How does a small helical protein grip a patch of strands and loops where greasy side chains lie beside charged ones? The target here is elongation factor P from Candidatus Moranbacteria. Its site offers the nonpolar surfaces of Leu73, Tyr74, Met83 and Phe88, along with the acidic Glu76 and Asp89.

Target sequence: MLNMTDIKTGKKIIWNNEPYVVLEYLHSKIGRGGAVMRTKLKNLLSGVIIDYTFQGAEKVEEAEISKSHAQYLYHEGDEYQFMDTETFDQFSLSKEVLGDMTSYLVEGTEMSVLNWNGKPINVDPPVKVTLTVTDAPPGIKGDTASGGGKVVTLETGLQITAPLFIKVGDKLVINTEKGTYVSRA

Starting binder, 65 residues: SREEALRNIRKVLRFHYDYYKRHGLKEFKEVEFLIPPKMREIMREYGFDPEAAFLEFVREEDARQ

Structure prediction before any mutation:
């Protein structure tokens, strides 16, 4: 059982009989001897995000999540297919569960798999992925006061700010946690 | 082990075959992307050519249908 103060970003908990991950937390002291933990939680089964405030004495069960590895293969409609890289077992996750993560998926993307009760329920993208530029405007050198870059579109539809020298066909390394350009591949 | 490798190779070939048949595909090139890099390494290590292995799998499975 976890105390309120154990509920920090990245912690996996059981809430309402389902596994959640803590996205954000804010510890607040209210009145004499009182404290709360305001959180933003993501349901690992559904992708739904909620706000919940834990009270000072509230006990919380930690979710037992195990990790494995898989490769993204392809999708048909909203069903995304993966293959475990050790067992070669196939599993699918819906676009609803994956959310914006689909913007980082190209064939062969390797993922960490979150397993709960012996079943794959979600995935985490690698911290960095390589994506190919499909649209890029002309660069205007020496004219950008605000960022030193331009917005380009990647093969998954993802749009990012990139250096002015980037052109269509370039392969870019992207930070998936921030959604930002790191380097050319 | 070789036994484990063969079991895993056939598991991957089954997945490719199911995709191939579901989409009415005619050529290995159309499903080649479904072979994970780690499986390509295993196939190379044990002397399997991916296209030949897949086409043999298709022939065997089609004969059962």
């Amino acid at each position: 059982m976890l105390n309120m103060t154990d509920i920090k970003t990245g912690k996996k908990i059981i809430w309402n009989n389902e596994p959640y991950v803590v996205l954000e937390y804010l510890h607040s002291k209210i009145g004499r001897g009182g404290a709360v933990m305001r959180t933003k939680l993501k349901n690992l089964l559904s992708g739904v995000i909620i706000d919940y405030t834990f009270q000072g004495a509230e006990k919380v069960e930690e979710a037992e999540i195990s990790k494995s590895h898989a490769q993204y293969l392809y999708h048909e409609g909203d069903e995304y297919q993966f293959m475990d890289t050790e067992t070669f077992d196939q599993f699918s996750l819906s676009k609803e569960v994956l959310g914006d993560m689909t913007s980082y998926l190209v064939e062969g993307t390797e993922m960490s798999v979150l397993n709960w009760n012996g079943k794959p329920i979600n995935v985490d993208p690698p911290v960095k992925v390589t994506l190919t530029v499909t649209d890029a405007p002309p660069g205007i050198k020496g004219d950008t006061a605000s960022g030193g870059g331009k917005v380009v579109t990647l093969e998954t539809g993802l749009q990012i700010t990139a250096p002015l020298f980037i052109k269509v066909g370039d392969k870019l390394v992207i930070n998936t946690e921030k959604g930002t350009y790191v380097s050319r591949a | 082990s070789r036994e484990e490798a063969l079991r895993n190779i056939r598991k991957v070939l089954r997945f490719h075959y199911d995709y191939y048949k579901r989409h009415g595909l005619k050529e290995f090139k159309e499903v080649e992307f479904l072979i994970p890099p780690k499986m390509r390494e295993i196939m190379r290590e044990y002397g399997f050519d991916p296209e030949a292995a897949f086409l043999e799998f298709v022939r065997e499975e089609d004969a059962r249908q």

Each mutation's effect is inferred from how a structure prediction model rates the interface, so structures and outcomes alike are computed, not measured. All mutations are in the binder, and the parent is the best design so far.

## Variant 1

Q: Lys11 hydrogen-bonds to the backbone of target Thr87, lies against Phe88 and pairs with Asp89. Tyr19 touches target Tyr74, and Met39 touches target Phe88. What do Lys11Leu, Tyr19Trp and Met39Leu do together?

A: The variant scores far below the parent, with no reliable placement on the target. Leucine cannot make the lysine's polar bonds, but any of the mutations could be responsible.

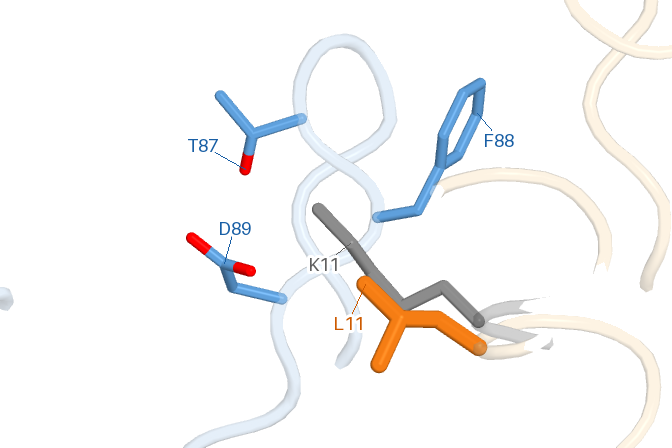
Lys11Leu beside target Thr87, Phe88 and Asp89, with the old side chain gray, the new one orange and target residues blue. Throughout, dashed lines are the polar contacts of just the one model drawn; a bond that most other predictions lack is treated as absent in the text.

## Variant 2

Q: Pro36, in a binder loop, rests on target Gln71 and Met83. How does Pro36Ile fare?

A: It scores above the parent and is carried forward. Isoleucine keeps both contacts and adds target Thr85 and Phe88, so its branched hydrocarbon probably fills space that the compact proline leaves open.

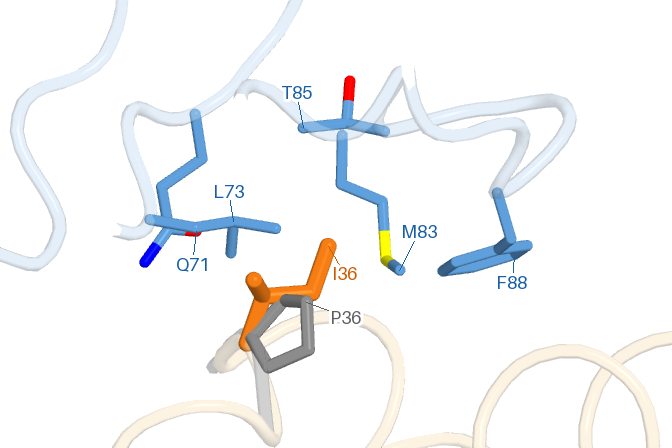
Pro36Ile among target Gln71, Leu73, Met83, Thr85 and Phe88.

## Variant 3

Q: Asn8, in the first helix, leans on target Phe88. What follows from Asn8Glu?

A: The result is far below the parent. Glutamate still meets Phe88, so the contacts do not explain the drop. An extra negative charge may be unwelcome near this acidic loop, at least with these binder neighbors.

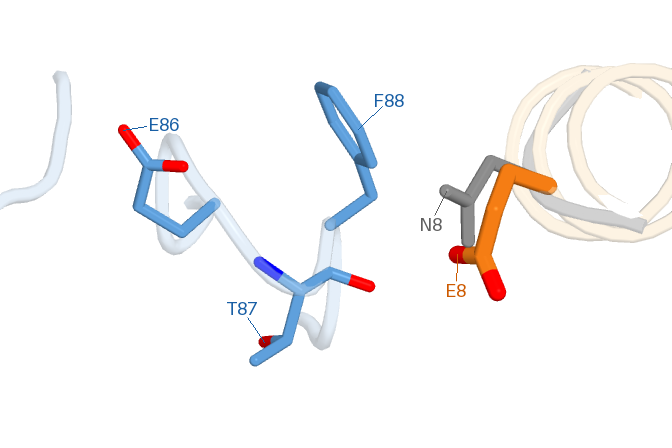
Asn8Glu near target Glu86, Thr87 and Phe88.

## Variant 4

Q: Phe15 covers target Met83 and Gln90, Tyr19 meets target Tyr74, and Pro37 grazes target Gln71. What about Phe15Leu, Tyr19Phe and Pro37Gln?

A: Together they score far below the parent, and the binding arrangement becomes uncertain. Losing a ring at 15, a hydroxyl at 19 or rigidity at the start of the third helix could each contribute.

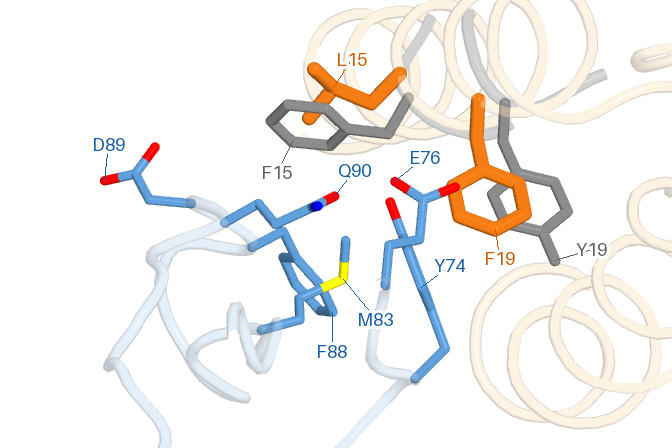
Phe15Leu and Tyr19Phe overlaid on the parent's pose, with target Tyr74, Glu76, Met83, Phe88, Asp89 and Gln90.

## Variant 5

Q: Arg22 hydrogen-bonds to target Tyr74 and forms a salt bridge with Glu76. In the second helix, Phe33 contacts target Glu107 and Leu34 contacts target Tyr74. How do Arg22Lys, Phe33Trp and Leu34Phe compare?

A: This combination scores below the parent. Lys22 keeps the salt bridge without the hydrogen bond, and neither enlarged side chain holds a steady contact. Binder Ile35 gains a backbone hydrogen bond to target Gln71 and touches Leu73, while Ile36 leaves target Thr85. The bulkier rings may shift this stretch of the binder.

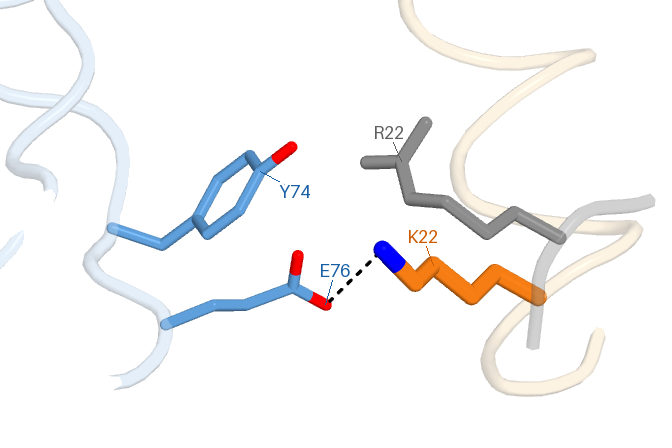
Arg22Lys with target Tyr74 and Glu76.

## Variant 6

Q: The ring of Tyr19 sits against target Tyr74. What is the effect of Tyr19Glu?

A: It falls far below the parent. Glu19 still reaches Tyr74, but three other contacts vanish: Phe33 with target Glu107, Leu34 with target Tyr74, and Ile36 with target Gln71. The tyrosine likely supports neighboring packing in a way a flexible, charged side chain cannot.

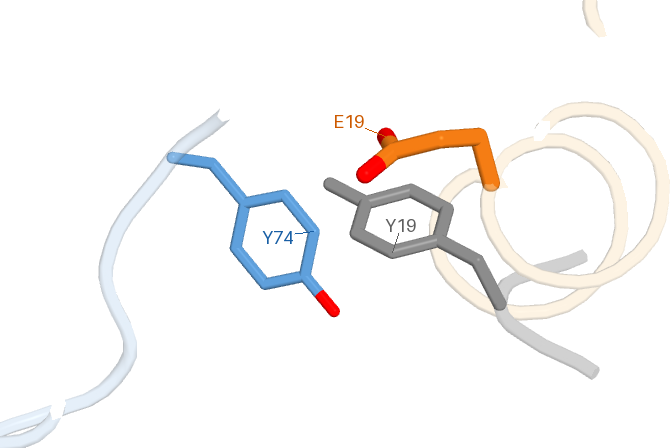
Tyr19Glu against target Tyr74.

## Variant 7

Q: Asn8 touches target Phe88, Lys11 engages target Thr87, Phe88 and Asp89, and His16 has no lasting target contact. What comes of Asn8Glu, Lys11Arg and His16Ala?

A: The variant scores above the parent and replaces it. Arg11 keeps the backbone hydrogen bond and salt bridge but leaves Phe88. Glu8 only brushes Thr87 and Phe88, and Ala16 makes no steady contact. Binder Phe33 and Leu34 now reach target Leu73.

Asn8Glu was costly alone, so its effect evidently depends on its companions. Arginine may accommodate the nearby acid, or the smaller alanine may let the helices settle; neither idea is tested separately.

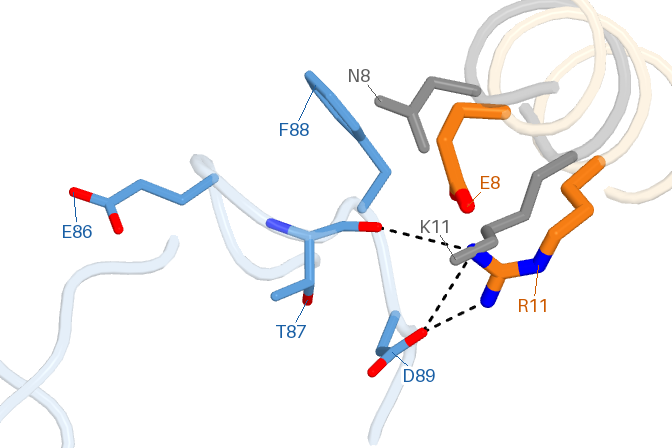
Lys11Arg and Asn8Glu beside target Glu86, Thr87, Phe88 and Asp89.

## Variant 8

Q: Arg11 bonds to target Thr87 and Asp89, while Tyr19 and Met39 rest on target Tyr74 and Phe88, respectively. Where do Arg11Met, Tyr19Ile and Met39Ile leave the design?

A: They leave it far below the parent, without a dependable pose. As in variant 1, position 11 loses its charge and Tyr19 is replaced, so these possible causes remain entangled with the mutation at 39.

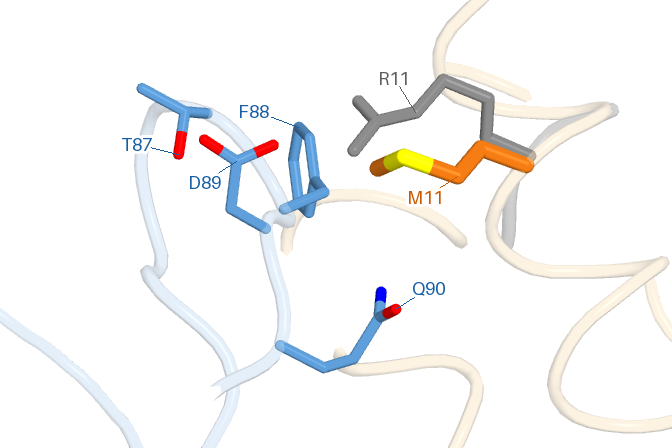
Arg11Met overlaid on the parent's pose, with target Thr87, Phe88, Asp89 and Gln90.

## Variant 9

Q: Met39 extends from the third helix to target Phe88. What does Met39Ile do alone?

A: It scores below the parent, though less severely than variant 8. The Phe88 contact survives. Flexible methionine may fit the ring better than isoleucine, which branches close to the backbone.

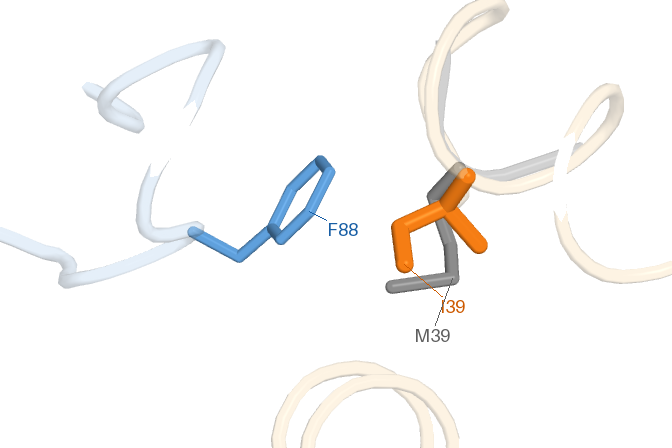
Met39Ile next to target Phe88.

## Variant 10

Q: Leu34 now spans target Leu73 and Tyr74. How does Leu34Val perform?

A: The score is below the parent's. Valine loses both contacts and merely skims target Met83, so it is probably too short. Phenylalanine also lost contact here in variant 5, suggesting that leucine's size and shape suit the spot.

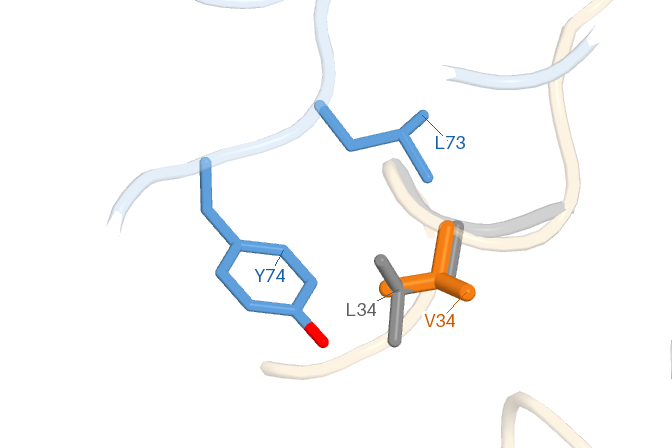
Leu34Val with target Leu73 and Tyr74.

## Variant 11

Q: Glu8 lightly touches target Thr87 and Phe88, Arg11 bonds to target Thr87 and Asp89, and Lys38 lies on target Phe88. What happens with Glu8Asp, Arg11Lys and Lys38Ile?

A: The variant scores about level with the parent, which stays. All three new residues contact Phe88, and Lys11 keeps both polar bonds, while Ile36 loses target Thr85. Either basic residue seems workable at 11, although gains and losses could be cancelling.

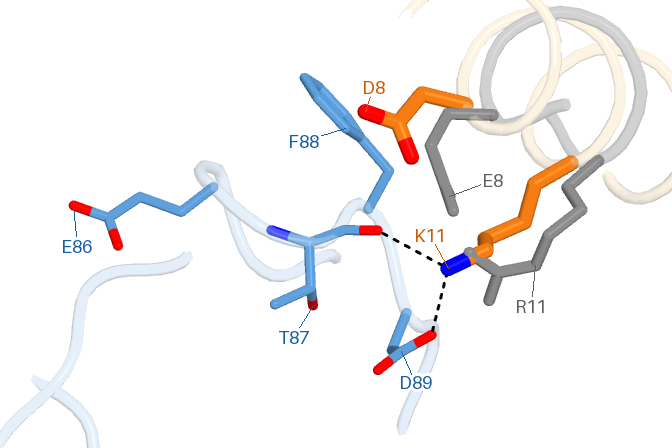
Arg11Lys and Glu8Asp near target Glu86, Thr87, Phe88 and Asp89.

## Variant 12

Q: Ile36 nestles among target Gln71, Met83, Thr85 and Phe88. What does Ile36Thr change?

A: The design drops far below the parent, and only the Gln71 contact remains. Threonine is also branched, but smaller and polar. Together with the proline comparison, this points to a need for nonpolar bulk.

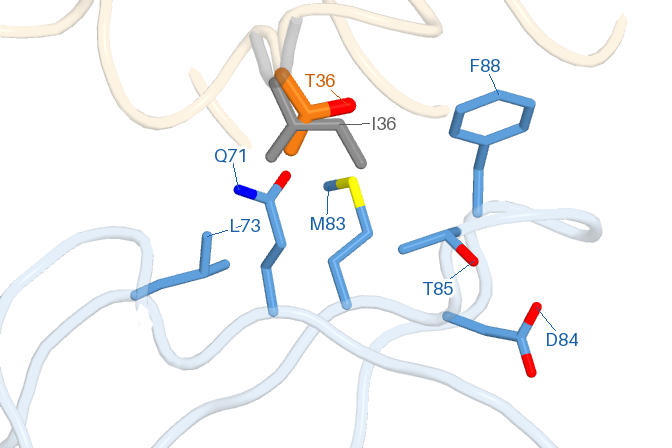
Ile36Thr among target Gln71, Leu73, Met83, Asp84, Thr85 and Phe88.

## Variant 13

Q: Arg22 has a hydrogen bond to target Tyr74 and a salt bridge to Glu76. What is the result of Arg22Gln?

A: The score is essentially unchanged, and the parent is kept. Glutamine gives up both bonds and just brushes Glu76. They may be worth little because water competes for them, or because binder His23 also hydrogen-bonds to that glutamate.

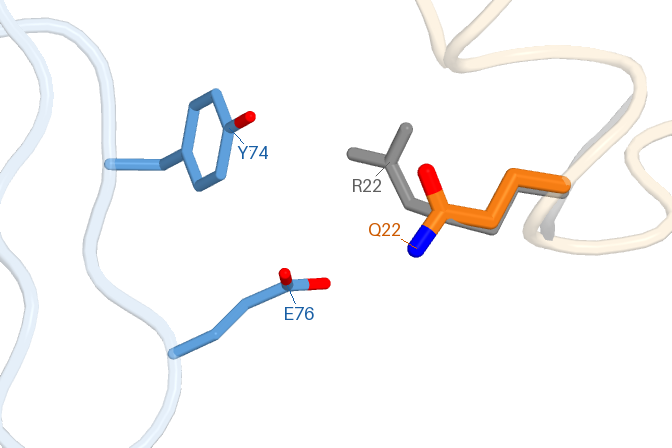
Arg22Gln with target Tyr74 and Glu76.

## Variant 14

Q: Ile42, in the third helix, contacts target Phe88. How does Ile42Val rank?

A: It roughly ties with the parent and is not adopted. Valine still reaches the ring, so the extra carbon appears dispensable.

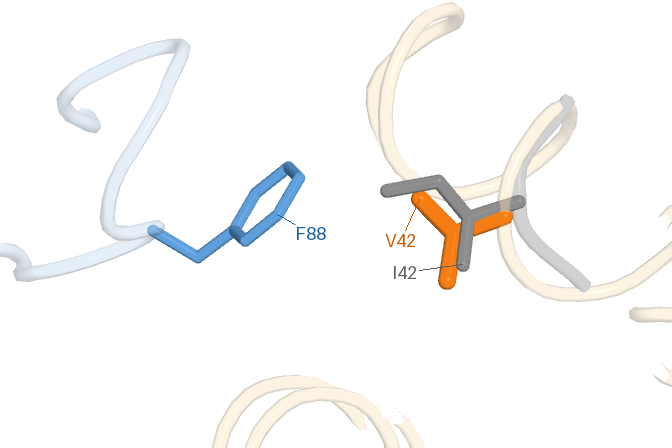
Ile42Val beside target Phe88.

## Variant 15

Q: Val12 touches target Met83 and Phe88, Phe15 covers target Leu73, Met83 and Gln90, and Pro37 just reaches target Gln71. What do Val12Ala, Phe15Glu and Pro37Asp bring?

A: They score far below the parent, and no trustworthy complex emerges. Shrinking Val12 and putting a charge on the nonpolar patch plausibly undermine the packing, though Pro37Asp may share the blame.

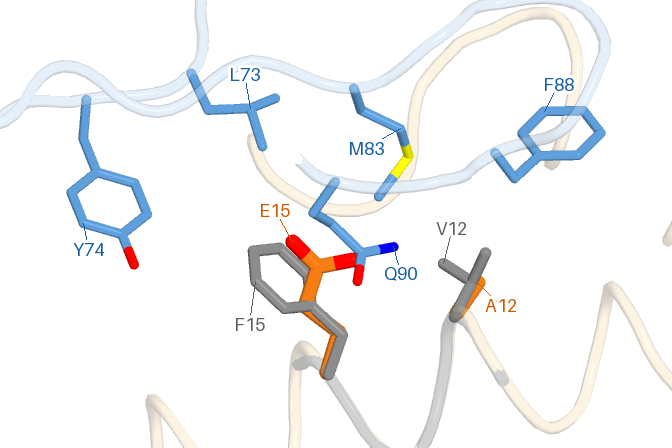
Phe15Glu and Val12Ala overlaid on the parent's pose, with target Leu73, Tyr74, Met83, Phe88 and Gln90.

## What the target favors

The best design is variant 7, carrying Asn8Glu, Lys11Arg, His16Ala and Pro36Ile. It scores far above the start, with a confidently predicted interface.

Final binder: SREEALREIRRVLRFAYDYYKRHGLKEFKEVEFLIIPKMREIMREYGFDPEAAFLEFVREEDARQ

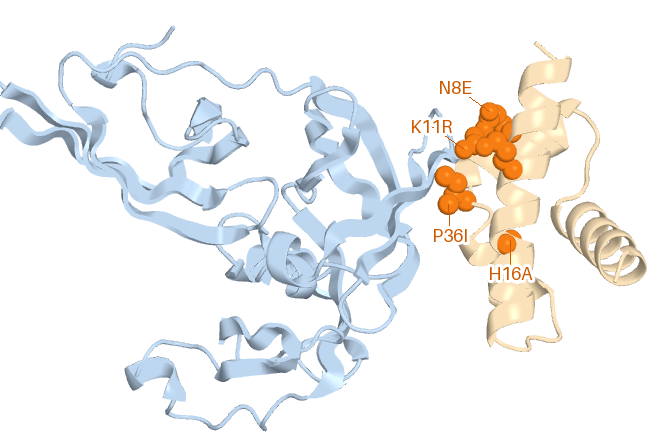
The final complex, with the target pale blue, the binder pale orange and side chains that differ from the start as orange spheres.

The predictions favor close nonpolar coverage of target Leu73, Tyr74, Met83 and Phe88. Single mutations support isoleucine at binder position 36, leucine at 34, methionine at 39 and tyrosine at 19. Val12, Phe15 and a basic residue at 11, bonded to target Thr87 and Asp89, also look worth keeping, though they change only in combinations. Positions 22 and 42 tolerate glutamine and valine, respectively.

The predictions disfavor a small polar residue at 36, shortening at 34, isoleucine at 39, an acid at 19, and glutamate at 8 without accompanying mutations.